# Substitutions in a nanobody against Immunity protein 8

The target was Immunity protein 8 from Aggregatibacter, or possibly one domain of it.

Target sequence: MKGKLKLIMDSNGEIDLENYSPKSDFFCMNILLGIGLNDDNKIDYFELRICSIKWIELNEEYPIILRNTLIVKKYNYKELLKTLENYICKCEGSSWEDISLKLSRYFSWEFENYLEI

Starting nanobody, numbered sequentially along the chain: EVQLVESGGGLVQPGGSLRLSCAASGFTFSSYVMSWVRQAPGKGLEWIGRILPNGIEHYNPSLKSLVTISRDNSKNTLYLQMNSLRAEDTATYYCARASNKGVPKKGDRIEDLAYWGQGTTVTVSS

Here is the predicted structure of the unmutated complex.
């Protein structure tokens, strides 16, 4: 089984990602990813921060270990989508639990801290 | 006026199945995210899941394997299919609509729900 990106949007619902044109190469935004299986309408939400190199340079404290962050030189929606789809489809496993663990290496899974024992 | 009316509740034996319906009126049903929520006796509200206008389904991970949400936009009806029912699934089941059109934001899944039905009771008992 492989991961499939089914939904991508600004986490706040304010930015139309496909038509977004930032004023400069100085930006950082949270996006929401709906990811599930090819033959299924079910998703879980994952979150990812998209930041330009310039934004990271000026706004983060060093040294830094980055999590859940995709770094880009400039904003390009088609390149962003292709990068995410390529990675997500390489997340393979025998169950959704296996796949979601692989996705959680780079994306913040919405239920990461939700499950009760 | 927004109205949501649940039906299909009742007594069911453990291991049984049940399909709940929610008849919607007073708004453009096909444009809204619709949700199911339940409340066991003496317990708080538990979010079951939701279905987006485009048919994408998003579930509470504890219930994901036990339930299926569907919608029929031609009938303005939301459905909840429940399988392999257990005594702990005894609850009042509510249909609910999001405050606004569009894709739901990350965050609380119950607090974004502005309109609620009156509920239908499911009792799982021998």
């Amino acid at each position: 089984m492989k991961g499939k990106l089914k939904l991508i949007m600004d986490s706040n619902g304010e930015i139309d990602l496909e038509n977004y044109s930032p004023k400069s190469d100085f930006f950082c935004m949270n996006i929401l990813l709906g990811i599930g299986l090819n033959d299924d309408n079910k998703i879980d939400y994952f979150e990812l921060r998209i930041c330009s190199i310039k934004w990271i340079e000026l706004n983060e404290e060093y040294p830094i270990i980055l999590r859940n962050t995709l770094i880009v030189k400039k904003y390009n929606y088609k390149e962003l989508l292709k990068t995410l789809e390529n990675y997500i489809c390489k997340c393979e496993g025998s169950s959704w639990e296996d796949i979601s663990l692989k996705l959680s290496r780079y994306f913040s899974w919405e239920f990461e801290n939700y499950l009760e024992i | 006026e927004v109205q949501l009316v649940e039906s299909g509740g009742g007594l069911v034996q453990p291991g049984g199945s049940l399909r709940l319906s929610c008849a919607a009126s007073g708004f453009t049903f096909s444009s809204y995210v619709m949700s199911w929520v339940r409340q066991a006796p003496g317990k708080g509200l538990e979010w079951i899941g939701r279905i987006l206008p485009n048919g994408i389904e998003h579930y509470n991970p504890s219930l994901k394997s036990l339930v299926t949400i569907s919608r029929d936009n031609s009938k303005n009806t939301l459905y909840l299919q429940m399988n392999s029912l257990r005594a702990e699934d005894t609850a009042t089941y509510y249909c609910a609509r999001a405050s606004n059109k569009g894709v739901p934001k990350k965050g609380d899944r119950i607090e974004d729900l502005a309109y609620w039905g009156q509920g239908t009771t499911v009792t799982v008992s021998s």

All structures and changes in binding described here came from computation, and none was measured.

## Step 1: H58R

H58R, in the nanobody's CDR2, was predicted to weaken binding, so the starting design remained the parent. H58 had rested against target Y45 and hydrogen-bonded to target E110, whereas the arginine variant could not be placed reliably. Arginine can pair with glutamate, but it may have been too long for this site.

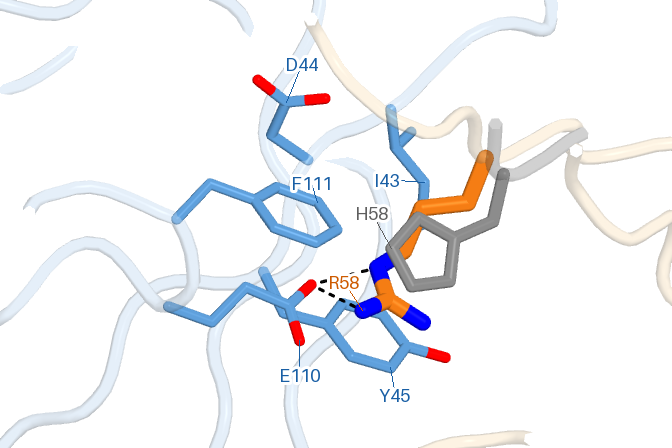
H58R is shown with the old side chain in gray, the new one in orange and target residues, including Y45 and E110, in blue. Each close-up shows one of several predicted models, with close polar atoms joined by dashes; the text goes by what most predictions agree on, which may be fewer bonds.

## Step 2: G55Q

The CDR2 substitution G55Q ranked about level with the parent and was not kept. Glycine had only grazed target N41, and glutamine did the same, so the added amide apparently found nothing useful to do.

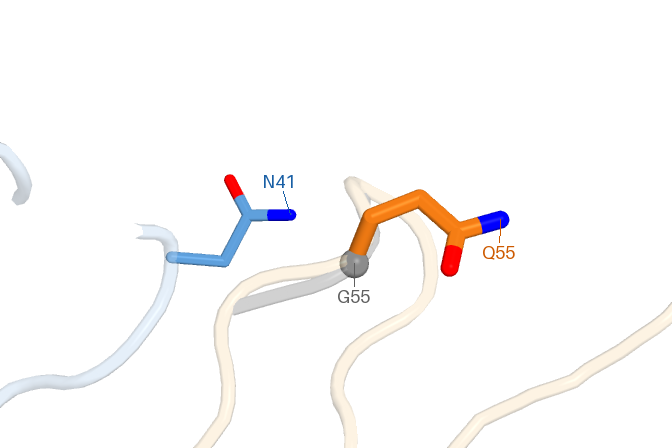
G55Q is shown beside target N41.

## Step 3: R50L

With R50L, also in CDR2, the nanobody ranked worse, and the parent stood. R50 had made only glancing contact with target Y45, and the leucine variant gave no dependable model of the complex. So little contact did not explain the loss.

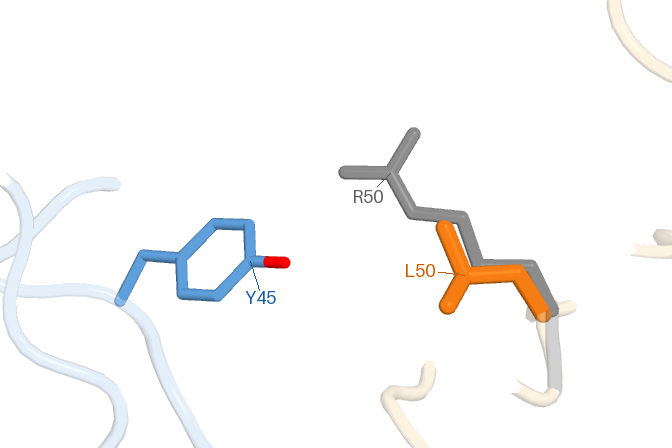
R50L is shown near target Y45, with the variant laid onto the parent's pose.

## Step 4: H58F

H58F underperformed the parent in silico and was dropped. Histidine had combined packing against target Y45 with a hydrogen bond to target E110; with phenylalanine, the binding mode became uncertain. Phenylalanine's ring cannot make that bond, which suggested that an aromatic surface alone was not enough.

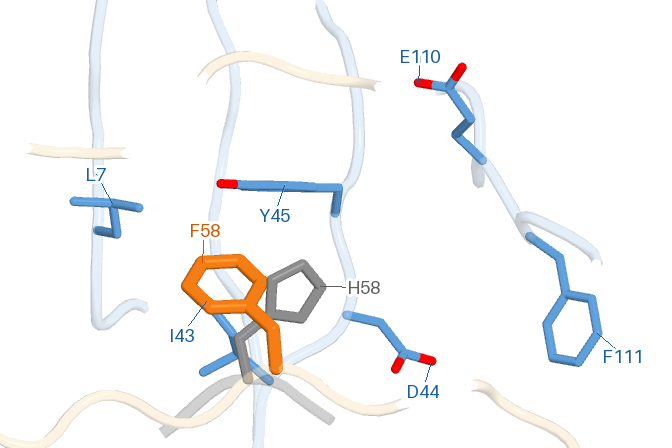
H58F is shown among target residues including I43, Y45 and E110.

## Step 5: I56V

The CDR2 variant I56V was expected to be a weaker binder and was set aside. I56 had lain against target K6 and I43, but no trustworthy pose emerged with valine. Being one carbon shorter, valine may have fallen short of the nonpolar surface formed by that isoleucine and the lysine's hydrocarbon stem.

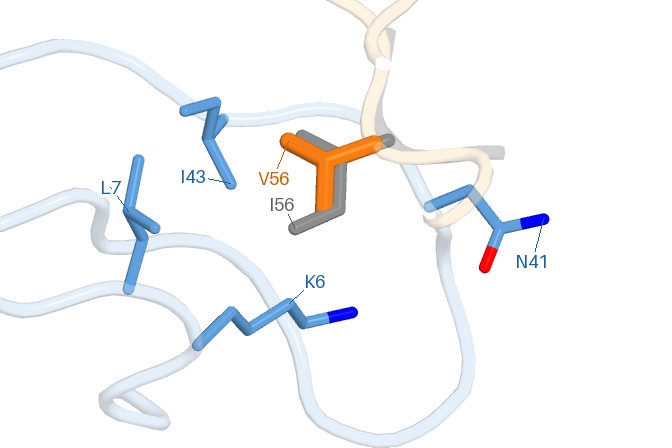
I56V is shown with target K6, L7, N41 and I43.

## Step 6: P104N

P104N, in CDR3, left predicted binding essentially unchanged and was not adopted. Proline had brushed target M9 and Y45, while asparagine brushed target L7 and M9, and nanobody I56 lost its contact with target K6. Neither side chain at 104 seemed to contribute much in this parent.

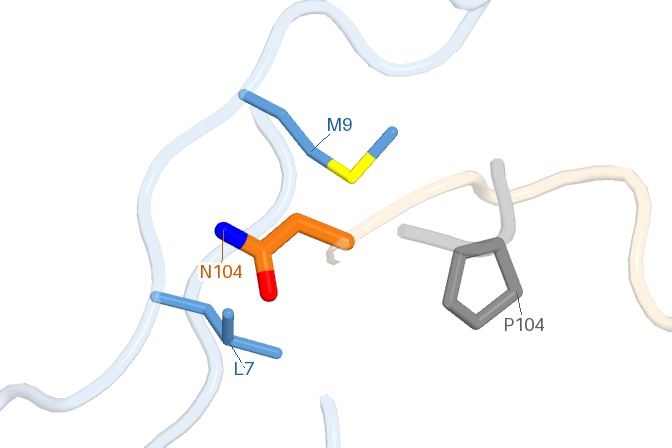
P104N is shown near target L7 and M9, with the parent laid onto the variant's pose.

## Step 7: I56L

The I56L variant was predicted to bind better and became the parent. Leucine kept the contacts with target K6 and I43 and added one with target N41; elsewhere, nanobody K106 gained packing against target E47. Leucine is the same size as isoleucine but branches farther from the backbone, so the gain probably came from shape.

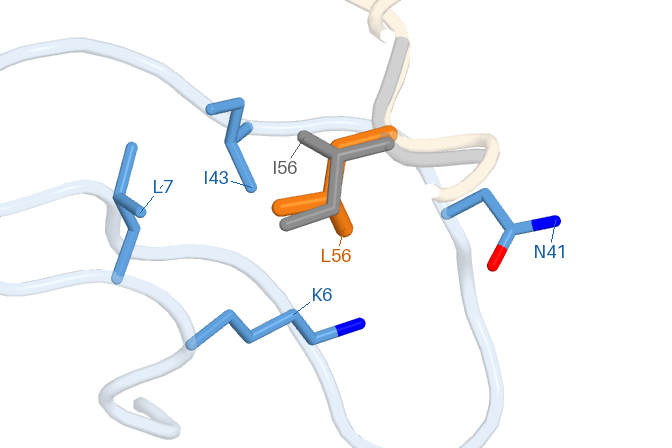
I56L is shown against target K6, L7, N41 and I43.

## Step 8: L56E

L56E ranked far worse than the new parent, and leucine stayed. Where L56 had nestled against target K6, N41 and I43, the glutamate variant had no convincing placement. The nearby lysine might have seemed a partner for an acid, but the cost of partly burying a charge against I43 likely outweighed any attraction.

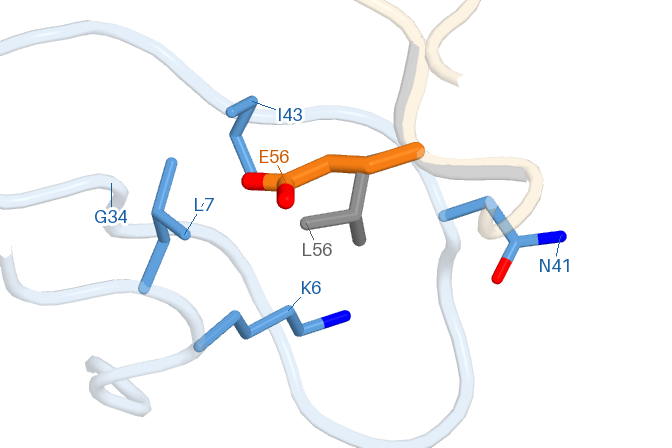
L56E is overlaid on the parent's pose, with target residues including K6, N41 and I43.

## Step 9: V103W

In CDR3, V103W made no appreciable difference to the ranking, so valine was retained. Both side chains packed against target L7 and M9. The site apparently had room for a large ring, but the extra bulk reached no new partner.

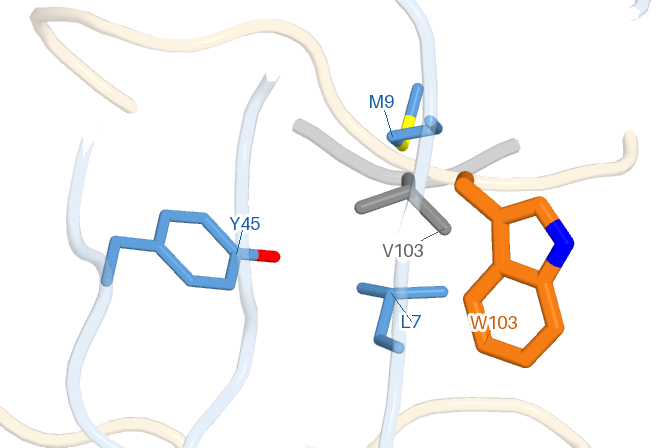
V103W is shown beside target L7, M9 and Y45.

## Step 10: R109M

R109M, farther along CDR3, performed much like the parent in silico and was not carried forward. R109 had formed a salt bridge with target E110 and leaned on target F111. Methionine scarcely reached E110, and nanobody P61 lost contact with target Y114. The salt bridge therefore seemed worth little on balance, as is common for ion pairs exposed to water.

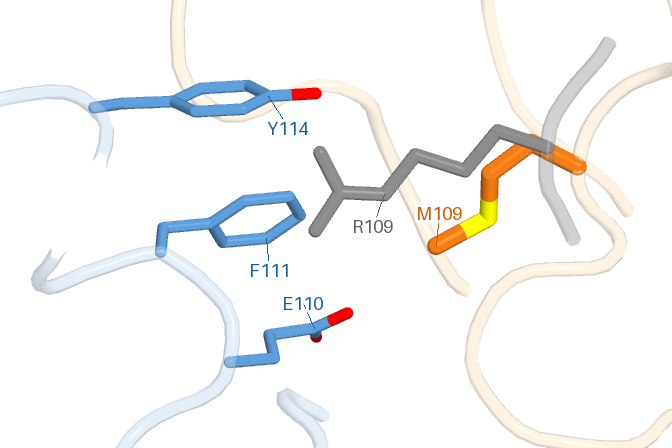
R109M is shown with target E110, F111 and Y114.

## Step 11: L56N

L56N was predicted to weaken binding greatly and was rejected. Leucine's fit against target K6, N41 and I43 gave way to a complex that could not be modelled with confidence. Asparagine has roughly leucine's outline but is polar, which pointed to a need for hydrophobic character as well as shape.

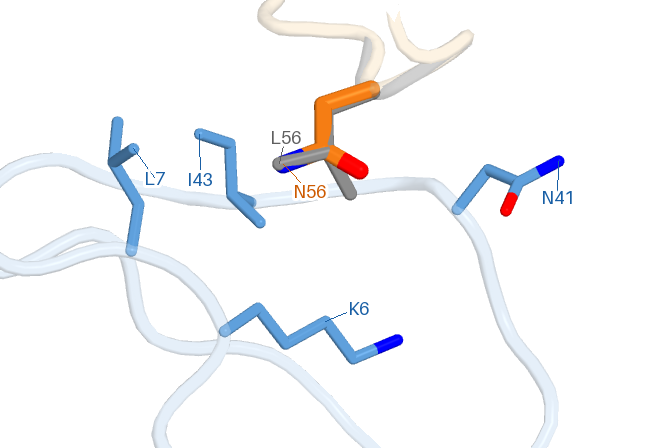
L56N is superimposed on the parent's pose beside target K6, L7, N41 and I43.

## Step 12: R109Y

R109Y outperformed the parent in silico and was carried forward alongside L56. Arginine's salt bridge to target E110 and its packing against target F111 were replaced by a hydrogen bond from tyrosine to E110. The backbone of nanobody P104 also gained a hydrogen bond to target Y45. The stiffer side chain may have engaged the glutamate while helping to seat CDR3.

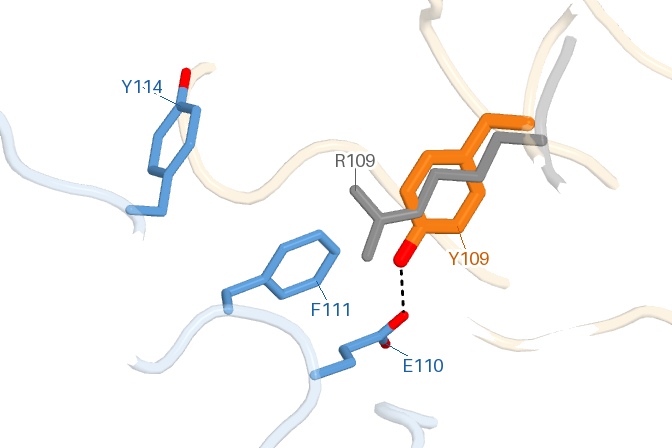
R109Y is shown next to target E110, F111 and Y114.

## Step 13: H58N

H58N was predicted to strengthen binding, and this variant became the parent. Like histidine, asparagine lay against target Y45 and bonded to target E110, but it exchanged packing against target I43 for a hydrogen bond to that residue's backbone. A compact amide seemed well suited to bridging the two.

Elsewhere, nanobody W47 met target F111, nanobody N60 hydrogen-bonded to target Y114, and nanobody Y109 added a bond to the backbone of target E110. The bond between nanobody P104 and target Y45 was lost.

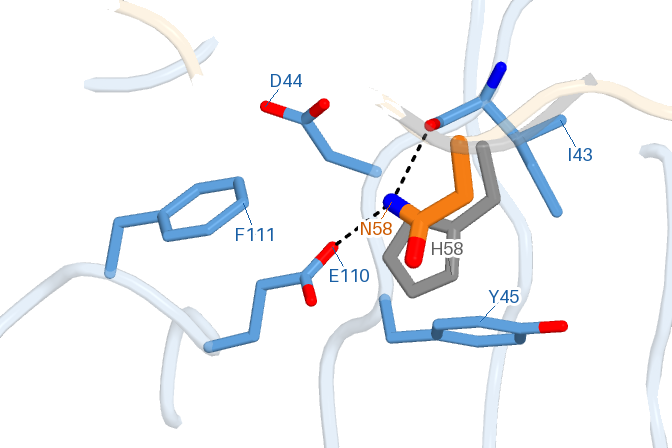
H58N is shown among target I43, D44, Y45, E110 and F111.

## Step 14: L56N with N58 and Y109

Tried on the parent that now carried N58 and Y109, L56N again ranked far worse and was discarded. L56 had still contacted target K6, N41 and I43, and once more the asparagine variant lacked a credible pose. The gains elsewhere apparently could not make up for losing this hydrophobic contact.

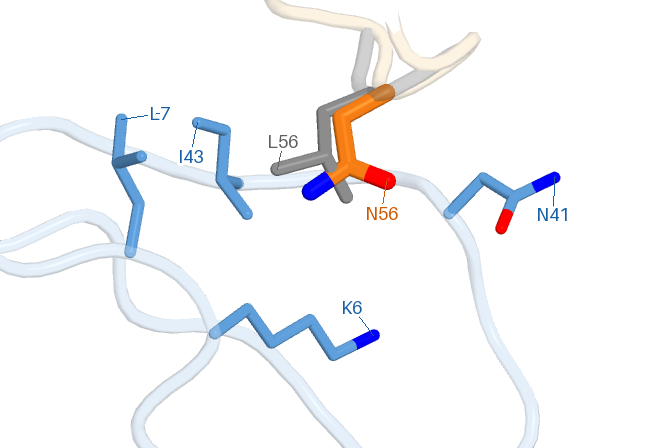
L56N is laid onto the pose of the parent carrying N58 and Y109, near target K6, L7, N41 and I43.

## Step 15: N58Y

The N58Y variant was expected to be a much weaker binder, so asparagine stayed. Tyrosine still contacted target I43 and Y45 and hydrogen-bonded to target E110, but the bond to the I43 backbone disappeared. Nanobody N60 and K106 also lost their hydrogen bonds to target Y114 and S108, respectively, and nanobody P104 came away from target Y45. The ring may have wedged the surfaces apart, consistent with the poor showing of other large residues here.

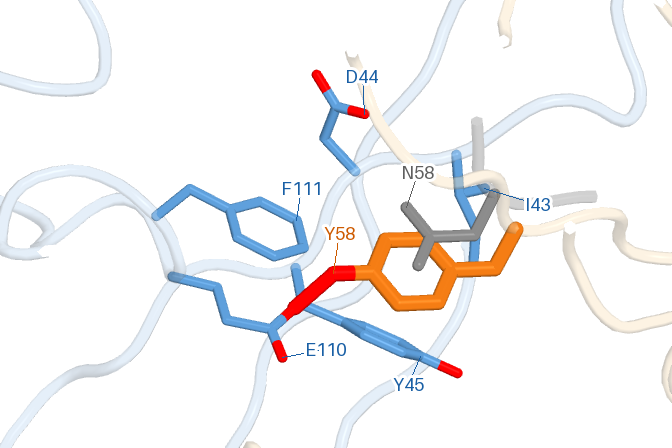
N58Y is shown with target residues including I43, Y45 and E110.

## Step 16: K106F

K106F, in CDR3, ranked better and was taken into the parent. Lysine had lain along target E47, S108 and E110, with a hydrogen bond to S108. Phenylalanine gave up that bond but kept those neighbours and extended to target L32, Y45 and F46, while nanobody V103 also reached L32. Despite the flanking glutamates, covering this hydrophobic patch appeared more valuable than supplying a positive charge.

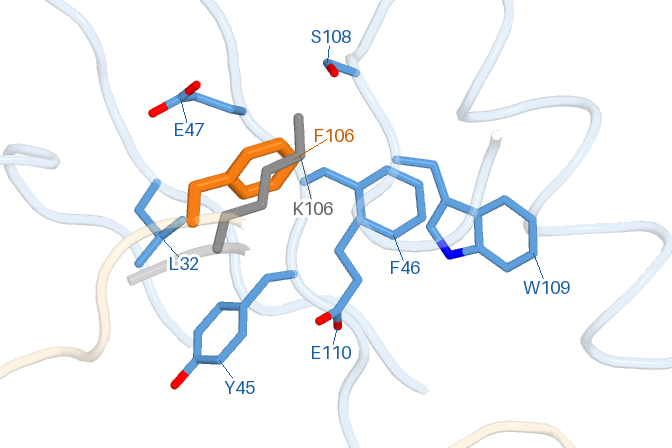
K106F is shown amid target residues including L32, Y45, F46, E47, S108 and E110.

## Step 17: Y109G

With Y109G, the nanobody was predicted to bind far worse, and tyrosine was retained. Y109 had hydrogen-bonded to both the side chain and backbone of target E110 and rested on target F111; glycine held no lasting contact. Nanobody R50 also lost a salt bridge to E110, and nanobody V103 and F106 lost contact with target L32 and S108, respectively. These wider losses suggested that glycine had loosened CDR3.

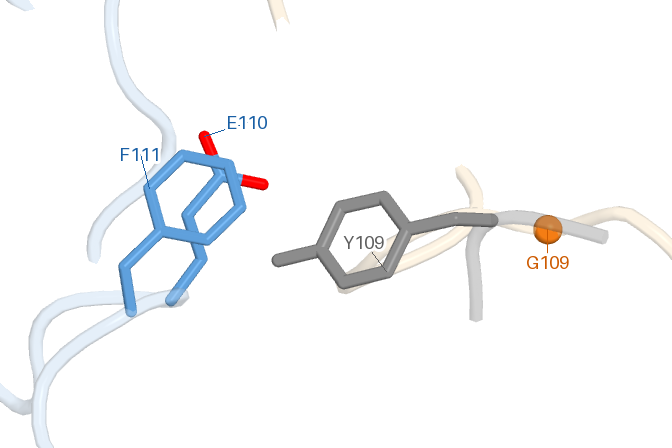
Y109G is shown beside target E110 and F111.

## The resulting design

The best design was the parent from step 16, which carried I56L, H58N, K106F and R109Y. It ranked far better than the start, and its interface was modelled with confidence.

Final sequence: EVQLVESGGGLVQPGGSLRLSCAASGFTFSSYVMSWVRQAPGKGLEWIGRILPNGLENYNPSLKSLVTISRDNSKNTLYLQMNSLRAEDTATYYCARASNKGVPKFGDYIEDLAYWGQGTTVTVSS

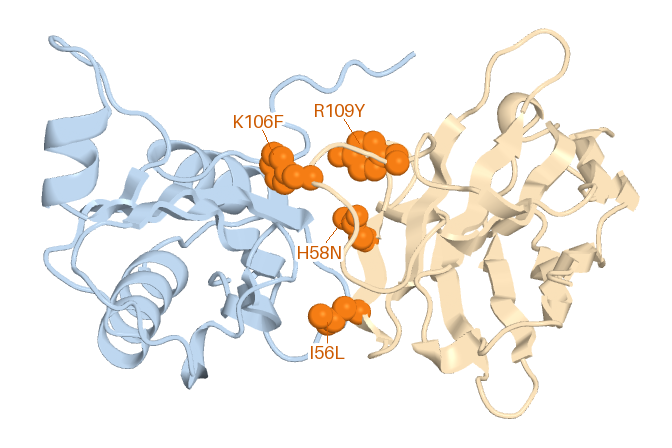
The whole final complex is shown with the target in pale blue, the nanobody in pale orange and the side chains that differ from the start as orange spheres.

## What the predictions favored for this target

In the final model, CDR2 ran along target N41 to Y45, with nanobody E57 pairing backbone to backbone with target N41 and I43. Here the predictions favored hydrophobic leucine at nanobody position 56 and compact, polar asparagine at 58, linking the target's I43 backbone to its E110. Shorter, polar or acidic replacements at 56 and bulky ones at 58 were disfavored. So was leucine in place of nanobody R50, which ultimately paired with target E110.

In CDR3, the predictions favored an aromatic ring at 106 to cover target L32, Y45 and F46, and tyrosine at 109 to engage target E110 and F111. Neither position needed a positive charge, but glycine at 109 was strongly disfavored. Nanobody framework residues W47, N60 and P61 added contacts around target F111 and Y114, although they were never varied, and the substitutions tried at nanobody positions 55, 103 and 104 made little difference. Overall, predicted binding was strongest with well-fitted nonpolar side chains at 56 and 106 and neutral hydrogen-bonding ones at 58 and 109.